Side-chain recognition between a minibinder and a DUF6314 protein

The target was a DUF6314 domain-containing protein from Nocardioidaceae, and the sequence used may represent one domain of it. Its binding site lay mostly on strands, where aromatic and aliphatic side chains were interspersed with charged ones.

Target sequence: MGTEPLPTDLLGTWTLTRVVDDHLTGERRDVVGVTTLAVESPDRVRWSEEGTMTWAGRSVPVSRTLYVERAGETWEVTFSDGRPFHPWSVGHRVGHPCGADHYDGLIEVGPEGWSVEWRATGPEKDYVMTTVHSDRRAARRSSD

Starting minibinder, 92 residues: MIRPDDPREWLARLYRAAREARRTGDPRGLREVLVEVMGAFGYDREEVRRAAERLSQDDLERLARFLLQEPVMADPASLVRAAYEVLLARAR

Predicted structure:
């Protein structure tokens, strides 16, 4: 039982693959792109995602920026506007309530990469989003 | 008024409009909210309205459900851009 991976253990650029299975509509959306984790300060890692989503027979660009902020011995994930999202807690399910909706997340880290699963439920949503980060680049180079 | 940087309000309006459209079979309120959301993100409101008038209620509800994924799927501007591109494609 080793030390839980920190966001600073995942710095670099990753190939992003994501699948969204929407159980209300039966639709699947796929995203392929790049995830970058980079230090902005000793207590802040920027987690940016950029890619192309296939939806409704079209390919459209999509992006998301999150931050992982350290507070003492813990790390917290926030949205780009600073709203709390969830704790960084590898291997443990975390929750994020949003109005009448609920999101149940799980980050897992392995030797070849890391993954994030989100299950979203609510009156107008029921989907599973699975993201895999693989083929790490730039992490083997000197960084600040 | 819809603010692009505060998704809670426009998500709530979108949610209510989608429910009302499904309950009544009348998509006009949902169409108006979609126009307002996309307009708030800088898209031409009249272009969006003309396109949305050519979509079925099922298509409009699909766009709404997509936008309602905001917290974990993508940044709000990114979701609205994707929905706008699909709206225009479906209206052709």
């Amino acid at each position: 039982m080793g030390t839980e991976p920190l966001p600073t253990d995942l710095l670099g650029t990753w190939t992003l693959t994501r699948v969204v299975d929407d159980h209300l509509t039966g639709e699947r959306r796929d995203v392929v792109g790049v995830t970058t984790l980079a230090v902005e300060s000793p207590d802040r890692v920027r987690w940016s995602e950029e890619g192309t989503m296939t939806w409704a027979g079209r390919s459209v660009p999509v992006s998301r920026t999150l931050y992982v902020e350290r507070a003492g011995e813990t790390w917290e994930v926030t949205f780009s506007d600073g709203r709390p999202f969830h704790p960084w807690s590898v291997g443990h399910r975390v929750g994020h309530p949003c109005g009448a909706d609920h999101y149940d997340g799980l980050i897992e880290v392995g030797p070849e990469g890391w993954s994030v699963e989100w299950r979203a439920t609510g009156p107008e949503k029921d989907y599973v989003m699975t993201t895999v980060h693989s083929d790490r680049r730039a992490a083997r180079r000197s960084s600040d | 008024m819809i603010r692009p940087d505060d998704p809670r309000e426009w998500l709530a309006r979108l949610y209510r409009a989608a429910r009302e459209a499904r309950r009544t079979g009348d998509p006009r309120g949902l169409r108006e909210v979609l126009v307002e959301v996309m307009g708030a993100f800088g898209y031409d409101r009249e272009e969006v309205r003309r396109a949305a008038e050519r979509l079925s209620q099922d298509d409009l509800e699909r766009l709404a459900r997509f936008l309602l994924q905001e917290p974990v799927m993508a940044d709000p501007a990114s979701l609205v851009r994707a929905a706008y591109e699909v709206l225009l494609a479906r209206a052709r």

All structures and binding outcomes here were computed by a model, and none was measured. The binder initially engaged the target mainly through helix 4, helix 5 and the connecting loop, with some help from helix 1. Each trial altered the best design so far, the incumbent, and was compared with it. Substituted residues are always the binder's, and their contact partners the target's.

The first trial was F66Q/L68A/D75M. In helix 4, Phe66 had rested against target Arg29, Met53 and Trp55, and the Leu68 backbone had hydrogen-bonded to Lys125. In the loop, Asp75 had paired backbones with target Ser63. Predicted affinity decreased sharply. The variant could not be placed reliably, so lost aromatic packing was only one possible cause.

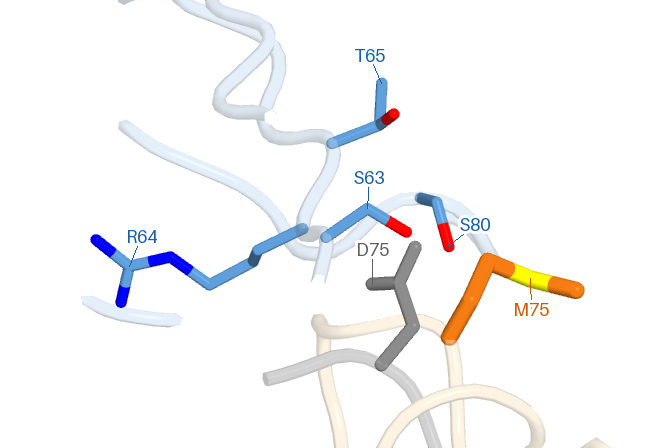
D75M laid onto the earlier pose, with the old side chain gray, the new one orange, and target Ser63, Arg64, Thr65 and Ser80 blue. Dashes in these pictures mark polar contacts in a single prediction; some don't hold up in repeat predictions, and the text doesn't count them.

In R65K/A74K/D75E, Asp75 changed along with Arg65, which had grazed target Leu24 and Thr25, and Ala74, which had grazed Val62 through Arg64. The variant scored far below the incumbent. Glu75 kept a hydrogen bond to target Thr65 but lost the backbone pairing with Ser63, suggesting that the altered loop fitted this strand less well.

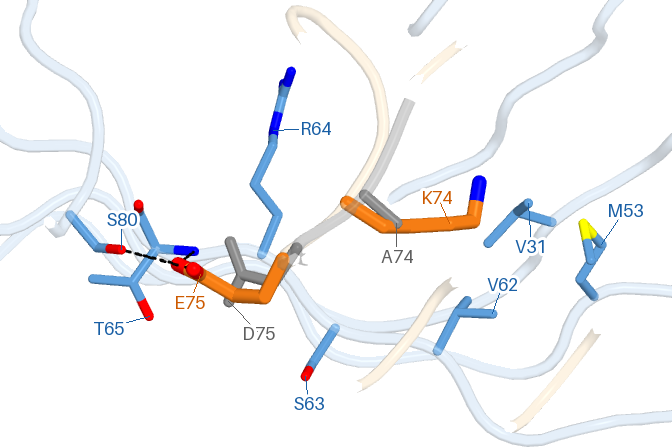
D75E and A74K with target Val62, Ser63, Arg64 and Thr65.

Q69V/A83M replaced Gln69 of helix 4, which hydrogen-bonded to target Arg29 and lay against Tyr127, and Ala83 of helix 5, which scarcely reached Trp55. Predicted binding was reduced. Val69 retained Tyr127 but not the Arg29 bond, Met83 found no lasting partner, and binder Glu70 lost its salt bridge to target Arg83. The cost may have been spread over several contacts.

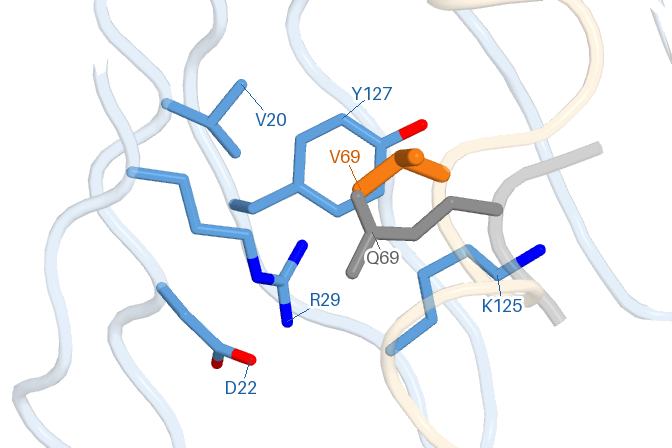
Q69V with target Asp22, Arg29 and Tyr127.

P7Q/R90F altered Pro7 of helix 1, which rested on target Arg83, and Arg90 of helix 5, which had no steady partner. Predicted affinity increased, and both substitutions were carried forward. Gln7 only brushed Arg83, while Phe90 met target Ala56 and binder Met73 gained target Met129. Added nonpolar contact was a plausible cause, although neither substitution was tested alone.

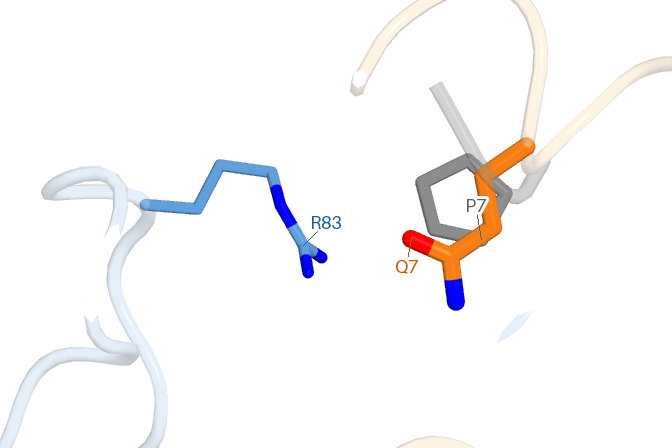
P7Q beside target Arg83.

S78Y/A89E changed two residues of helix 5. Ser78 had touched target Val62 and hydrogen-bonded to the Ser63 backbone, and Ala89 had touched Arg58. By the model, this variant was less likely to bind. Tyr78 lay along target Ser63 through Thr65 without that bond, and Glu89 met Arg58 and Val60. Binder Gln69 and Asp75 also lost hydrogen bonds, perhaps because added bulk disturbed the fit.

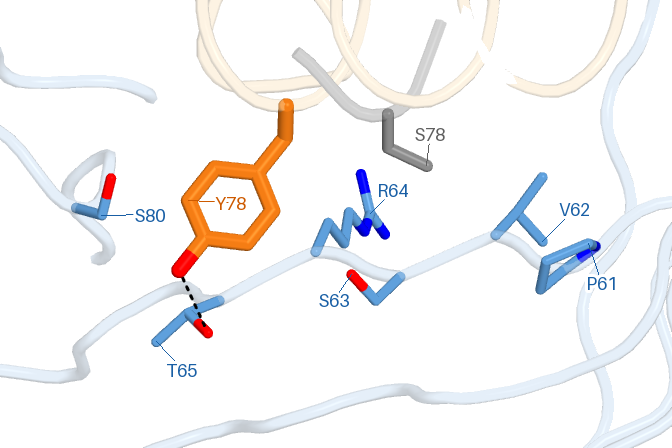
S78Y with target Val62, Ser63, Arg64 and Thr65.

Q69R/E85Q exchanged Gln69, a partner of target Arg29 and Tyr127, and Glu85 of helix 5, which lay on Val60. The pair was predicted to be deleterious. Arg69 formed a salt bridge with target Asp22 but gave up Arg29, and Gln85 hardly reached Val60. The new ion pair apparently did not repay these losses.

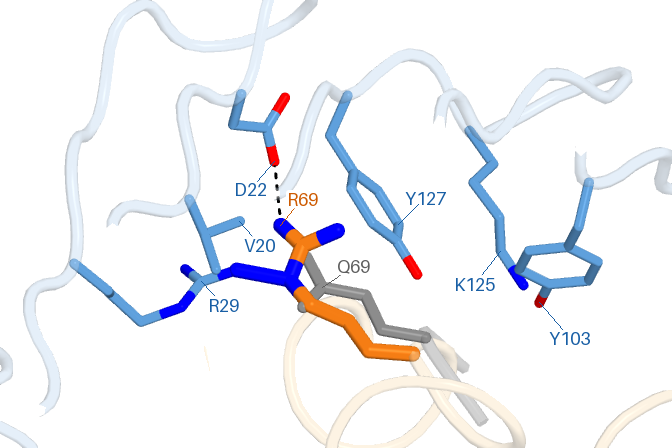
Q69R with target Asp22, Arg29, Lys125 and Tyr127.

P71Y/M73W put aromatic rings where helix 4 met the loop. Pro71 had contacted target Phe79 and Tyr103, while Met73 had contacted Val20 and Met129 and bonded through its backbone to Arg18. Predicted binding improved, making this the incumbent. The binder shifted, and Trp73 settled among target Phe85, Tyr103, Trp118, Tyr127 and Met129, hydrogen-bonding to Tyr127 and, by its backbone, to Arg64. Tyr71 made only glancing contacts. Binder Asp59 and Arg65 gained salt bridges to target Arg58 and Asp22, respectively. The benefit may have come from the whole rearrangement, which placed residue 73 in the aromatic pocket that binder Val72 had occupied at the start.

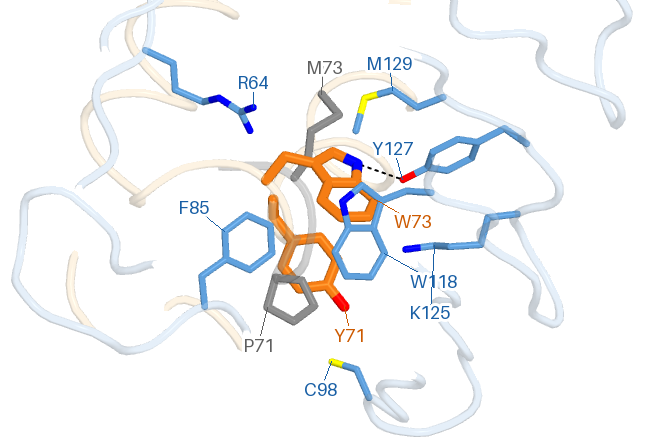
M73W and P71Y with target Phe85, Trp118, Tyr127 and Met129, the old binder laid onto the new pose.

R65Q/W73Q/F90R replaced the arginine paired with target Asp22, the tryptophan in the pocket, and Phe90, which now lay against target Trp55 and Arg58. The variant scored below the incumbent. In a shifted pose, Gln65 lacked the salt bridge, Gln73 lost target Phe85, Tyr103 and Trp118, and Arg90 had no stable contact. Polar side chains probably suited the two aromatic surfaces poorly.

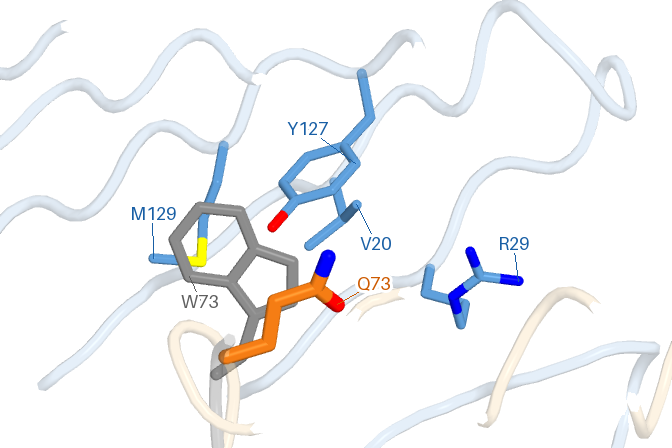
W73Q with target Val20, Tyr127 and Met129, the old binder laid onto the new pose.

E70N/W73F/F90A changed the same two aromatic residues together with Glu70 of helix 4, now paired with target Arg29. Predicted affinity decreased greatly. The binder moved, Asn70 only brushed Arg29, Phe73 kept just Met129 of the pocket, and Ala90 held nothing. An aromatic ring at 73 seemed insufficient to preserve the pose when the other two contacts were removed.

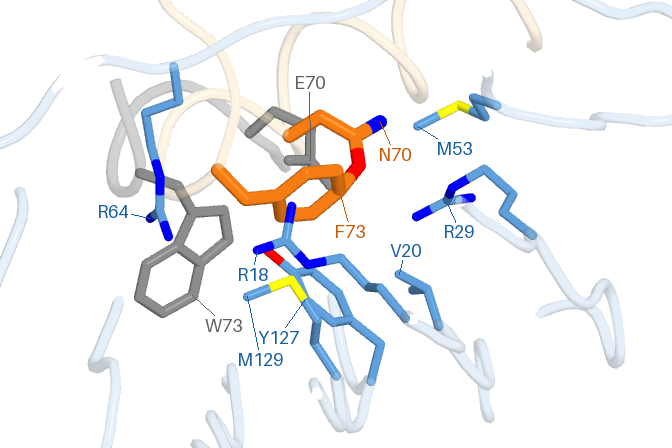
W73F and E70N with target Arg29, Met53, Tyr127 and Met129.

Next came Q69W/F90E/R92D. Gln69 had hydrogen-bonded to target Asp22 and Arg29, Phe90 had covered Trp55 and Arg58, and the terminal Arg92 had grazed Ser59. The combination was predicted to be strongly deleterious. Trp69 touched both polar partners without bonding to them, and Glu90 paired with Arg58 but left Trp55. As the pose shifted, binder Trp73 lost target Phe85. The added salt bridge appeared unable to offset these changes.

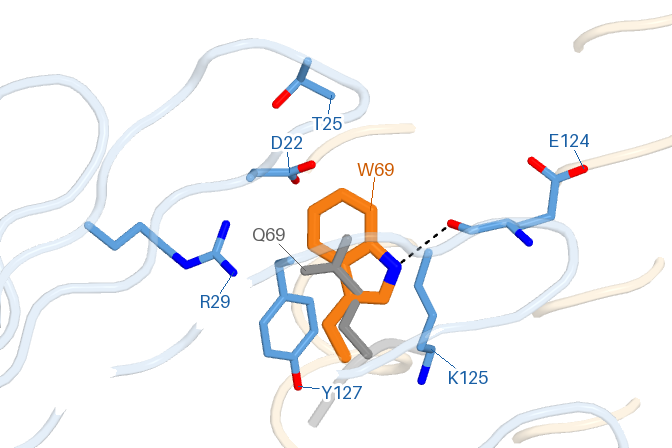
Q69W with target Asp22, Arg29, Lys125 and Tyr127.

Y15F/E70L/A89L involved Tyr15 of helix 1, by then without a steady contact, Glu70, paired with target Arg29, and Ala89, at the fringe near Arg58. Predicted binding was reduced. The new side chains touched target Glu124, Val20 and Arg58, respectively, but the binder moved, and its salt bridges from positions 59 and 70 disappeared. Those charge pairs may have helped to set its orientation.

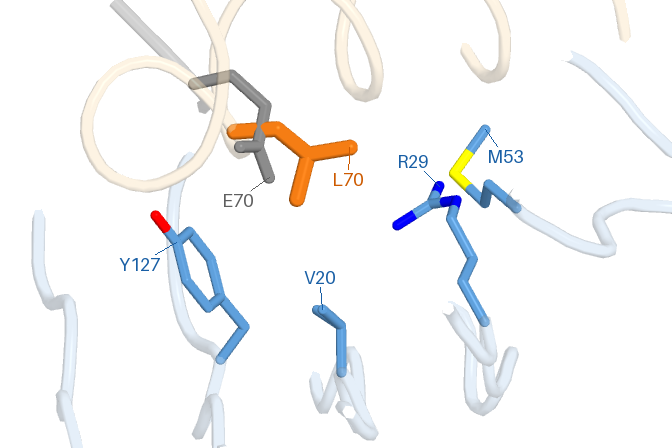
E70L with target Val20, Arg29, Met53 and Tyr127.

In R62Q/Q69I/D75H, Gln69 changed along with Arg62 of helix 4, which paired with target Glu27 and lay across Trp55 and Ala56, and Asp75, which now touched Phe79 and bonded to Ser80. The model made this variant much less likely to bind. Gln62 hydrogen-bonded to target Trp55 but lost Glu27, Ile69 lost the bonds to Asp22 and Arg29, and His75 scarcely met Ser80. New polar contacts from helix 1 apparently could not compensate.

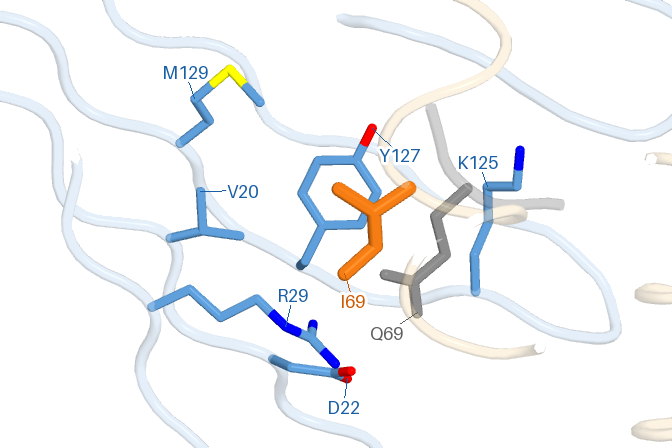
Q69I with target Val20, Asp22, Arg29 and Tyr127.

R62T/R65K replaced the helix 4 arginines that paired with target Glu27 and Asp22. It scored far below the incumbent. Both salt bridges vanished, the binder shifted, and its Trp73 lost target Phe85. Lysine preserved the charge at 65 without preserving the contact, so the reach and shape of arginine may have mattered, though the two substitutions were not separated.

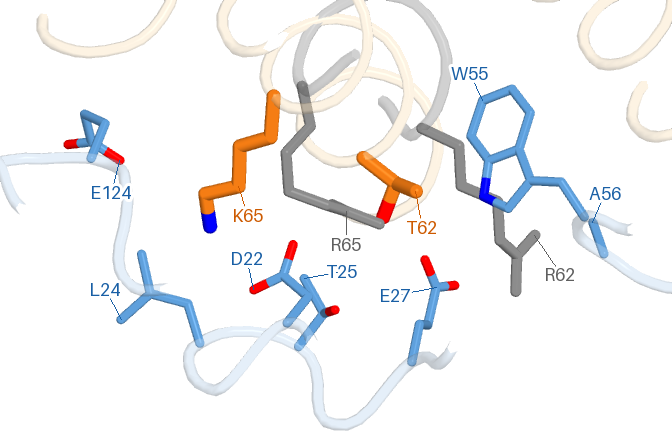
R62T and R65K with target Asp22, Thr25, Glu27 and Trp55.

Q69M/E85R exchanged the glutamine bonded to target Asp22 and Arg29 and the glutamate now resting on Pro61. Predicted binding was essentially unchanged, and the incumbent stayed. Met69 lay against target Asp22 and Tyr127, keeping its backbone bond to the latter. Arg85 added a hydrogen bond to target Ser63, and binder Arg19 paired with target Glu124. Either the glutamine's side-chain bonds were dispensable or these gains balanced their loss.

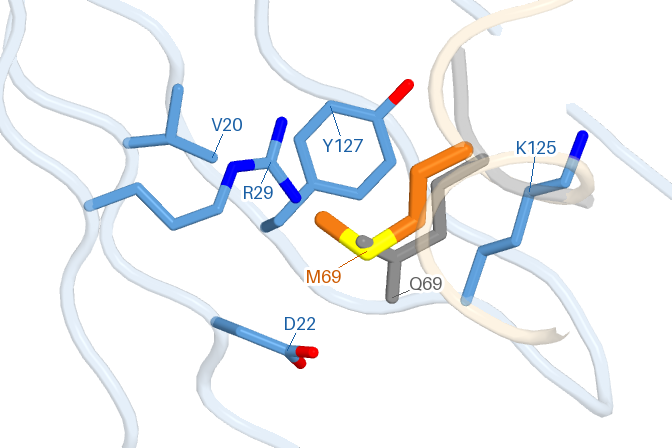
Q69M with target Asp22, Arg29 and Tyr127.

Y15V/R62E shortened the unengaged Tyr15 and reversed the charge of Arg62, the partner of target Glu27. Predicted affinity decreased. Val15 remained unengaged, while Glu62 bonded to target Trp55 and paired with Arg58. Binder Asp59 lost its own bridge to that arginine, and helix 5 lost contacts with target Val60 and Trp55. The binder's two carboxylates may have competed for one partner.

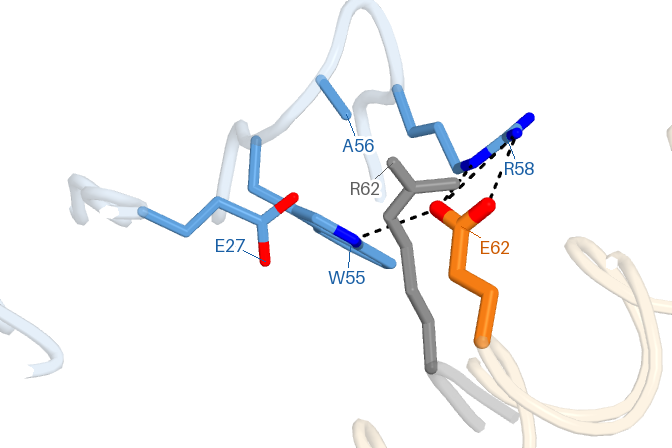
R62E with target Glu27, Trp55, Ala56 and Arg58.

Q69I/V86K/A89G altered Gln69, with its bonds to target Asp22 and Arg29, and two helix 5 residues, Val86 on target Val60 and Ala89 at the fringe. Predicted binding was greatly reduced. No dependable pose emerged, so contacts could not explain the result. A charge facing a nonpolar surface and a helix-weakening glycine were both possible liabilities.

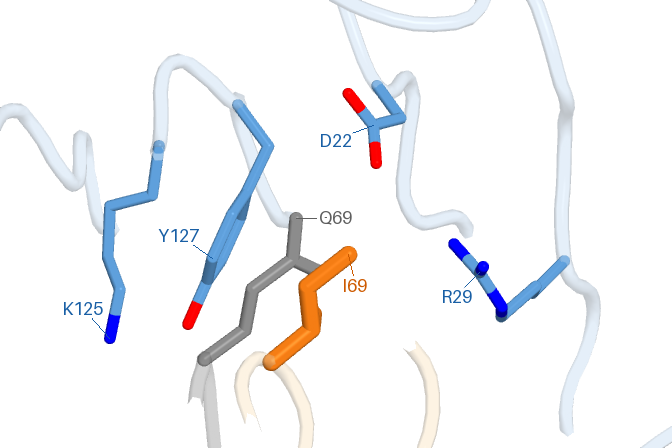
Q69I with target Asp22, Arg29, Lys125 and Tyr127.

R65Y/P76I/V86L replaced Arg65, paired with target Asp22, Pro76, which began helix 5 and grazed Asp81 and Arg83, and Val86, which touched Val60. The set was predicted to be highly deleterious. Tyr65 kept only target Thr25 and Ile76 had no steady partner, although Leu86 added Met53 and Trp55. Losing the proline may have altered the turn into helix 5, but the contacts did not single out a cause.

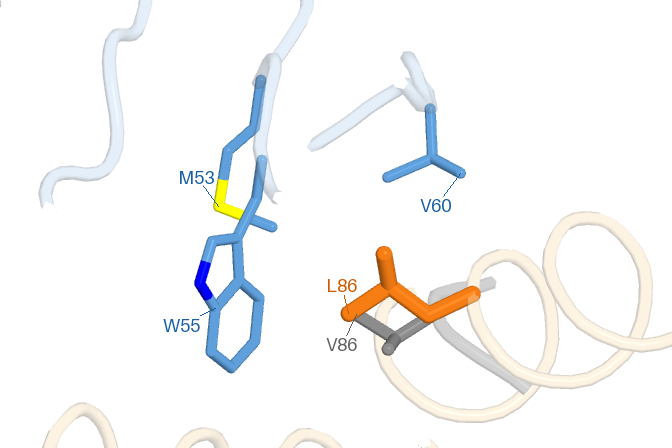
V86L with target Met53, Trp55 and Val60.

V33A/W73V/V86I changed Val33 of helix 2, which had no lasting target contact, Trp73 in the aromatic pocket, and Val86 on target Val60. Predicted affinity increased, and the variant became the incumbent. Val73 retained target Phe85, Tyr103 and the backbone bond to Arg64, while Ile86 spanned Met53, Trp55 and Val60. Ala33 remained unengaged. Binder Val72 gained target Cys98, and binder Arg65 lost its salt bridge. Broader packing at 86 may have helped, but leucine had reached the same partners in a rejected variant, so the credit belonged to the combination.

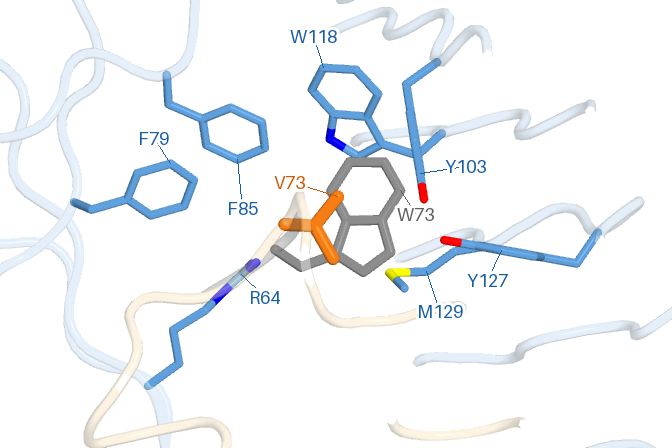
W73V with target Arg64, Phe85, Tyr103 and Trp118.

This design was the best overall. It carried P7Q/V33A/P71Y/M73V/V86I/R90F, scored far above the starting design in predicted binding, and had a confidently modelled interface.

Final sequence: MIRPDDQREWLARLYRAAREARRTGDPRGLREALVEVMGAFGYDREEVRRAAERLSQDDLERLARFLLQEYVVADPASLVRAAYEILLAFAR

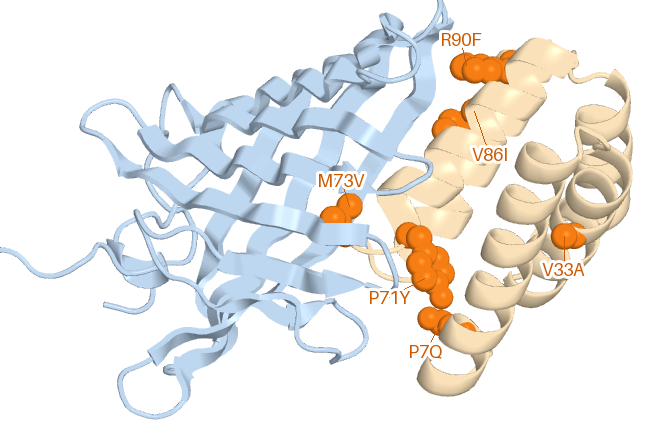
The final complex, with the target pale blue, the binder pale orange, and side chains that differ from the start as orange spheres.

Taken together, the predictions favored a binder whose helix 4 complemented the target's charges, with Asp59 facing target Arg58, Arg62 facing Glu27 and Glu70 facing Arg29, while binder Phe66 covered target Met53 and Trp55. Every variant that replaced binder Arg62 or Arg65 scored lower, although the latter's salt bridge was not essential. Glutamine at 69 bonded to target Asp22 and Arg29. Flexible methionine was tolerated there in one combination, whereas variants with branched, aromatic or charged replacements fared worse.

In the loop, the predictions favored nonpolar residues at 72 and 73, a backbone bond from 73 to target Arg64, and aspartate at 75. Both tryptophan and valine served at 73, so placement against target Phe85 and Tyr103 seemed more important than size. On helix 5 they favored nonpolar side chains, with Ile86 on target Met53, Trp55 and Val60, and Phe90 on Trp55 and Arg58. Because substitutions always came in groups, these preferences remained inferences. The changes to avoid, by the model, were polar or charged side chains at 73, 86 and 90, replacement of Asp75, and removal of the charges at 62, 65 and 70.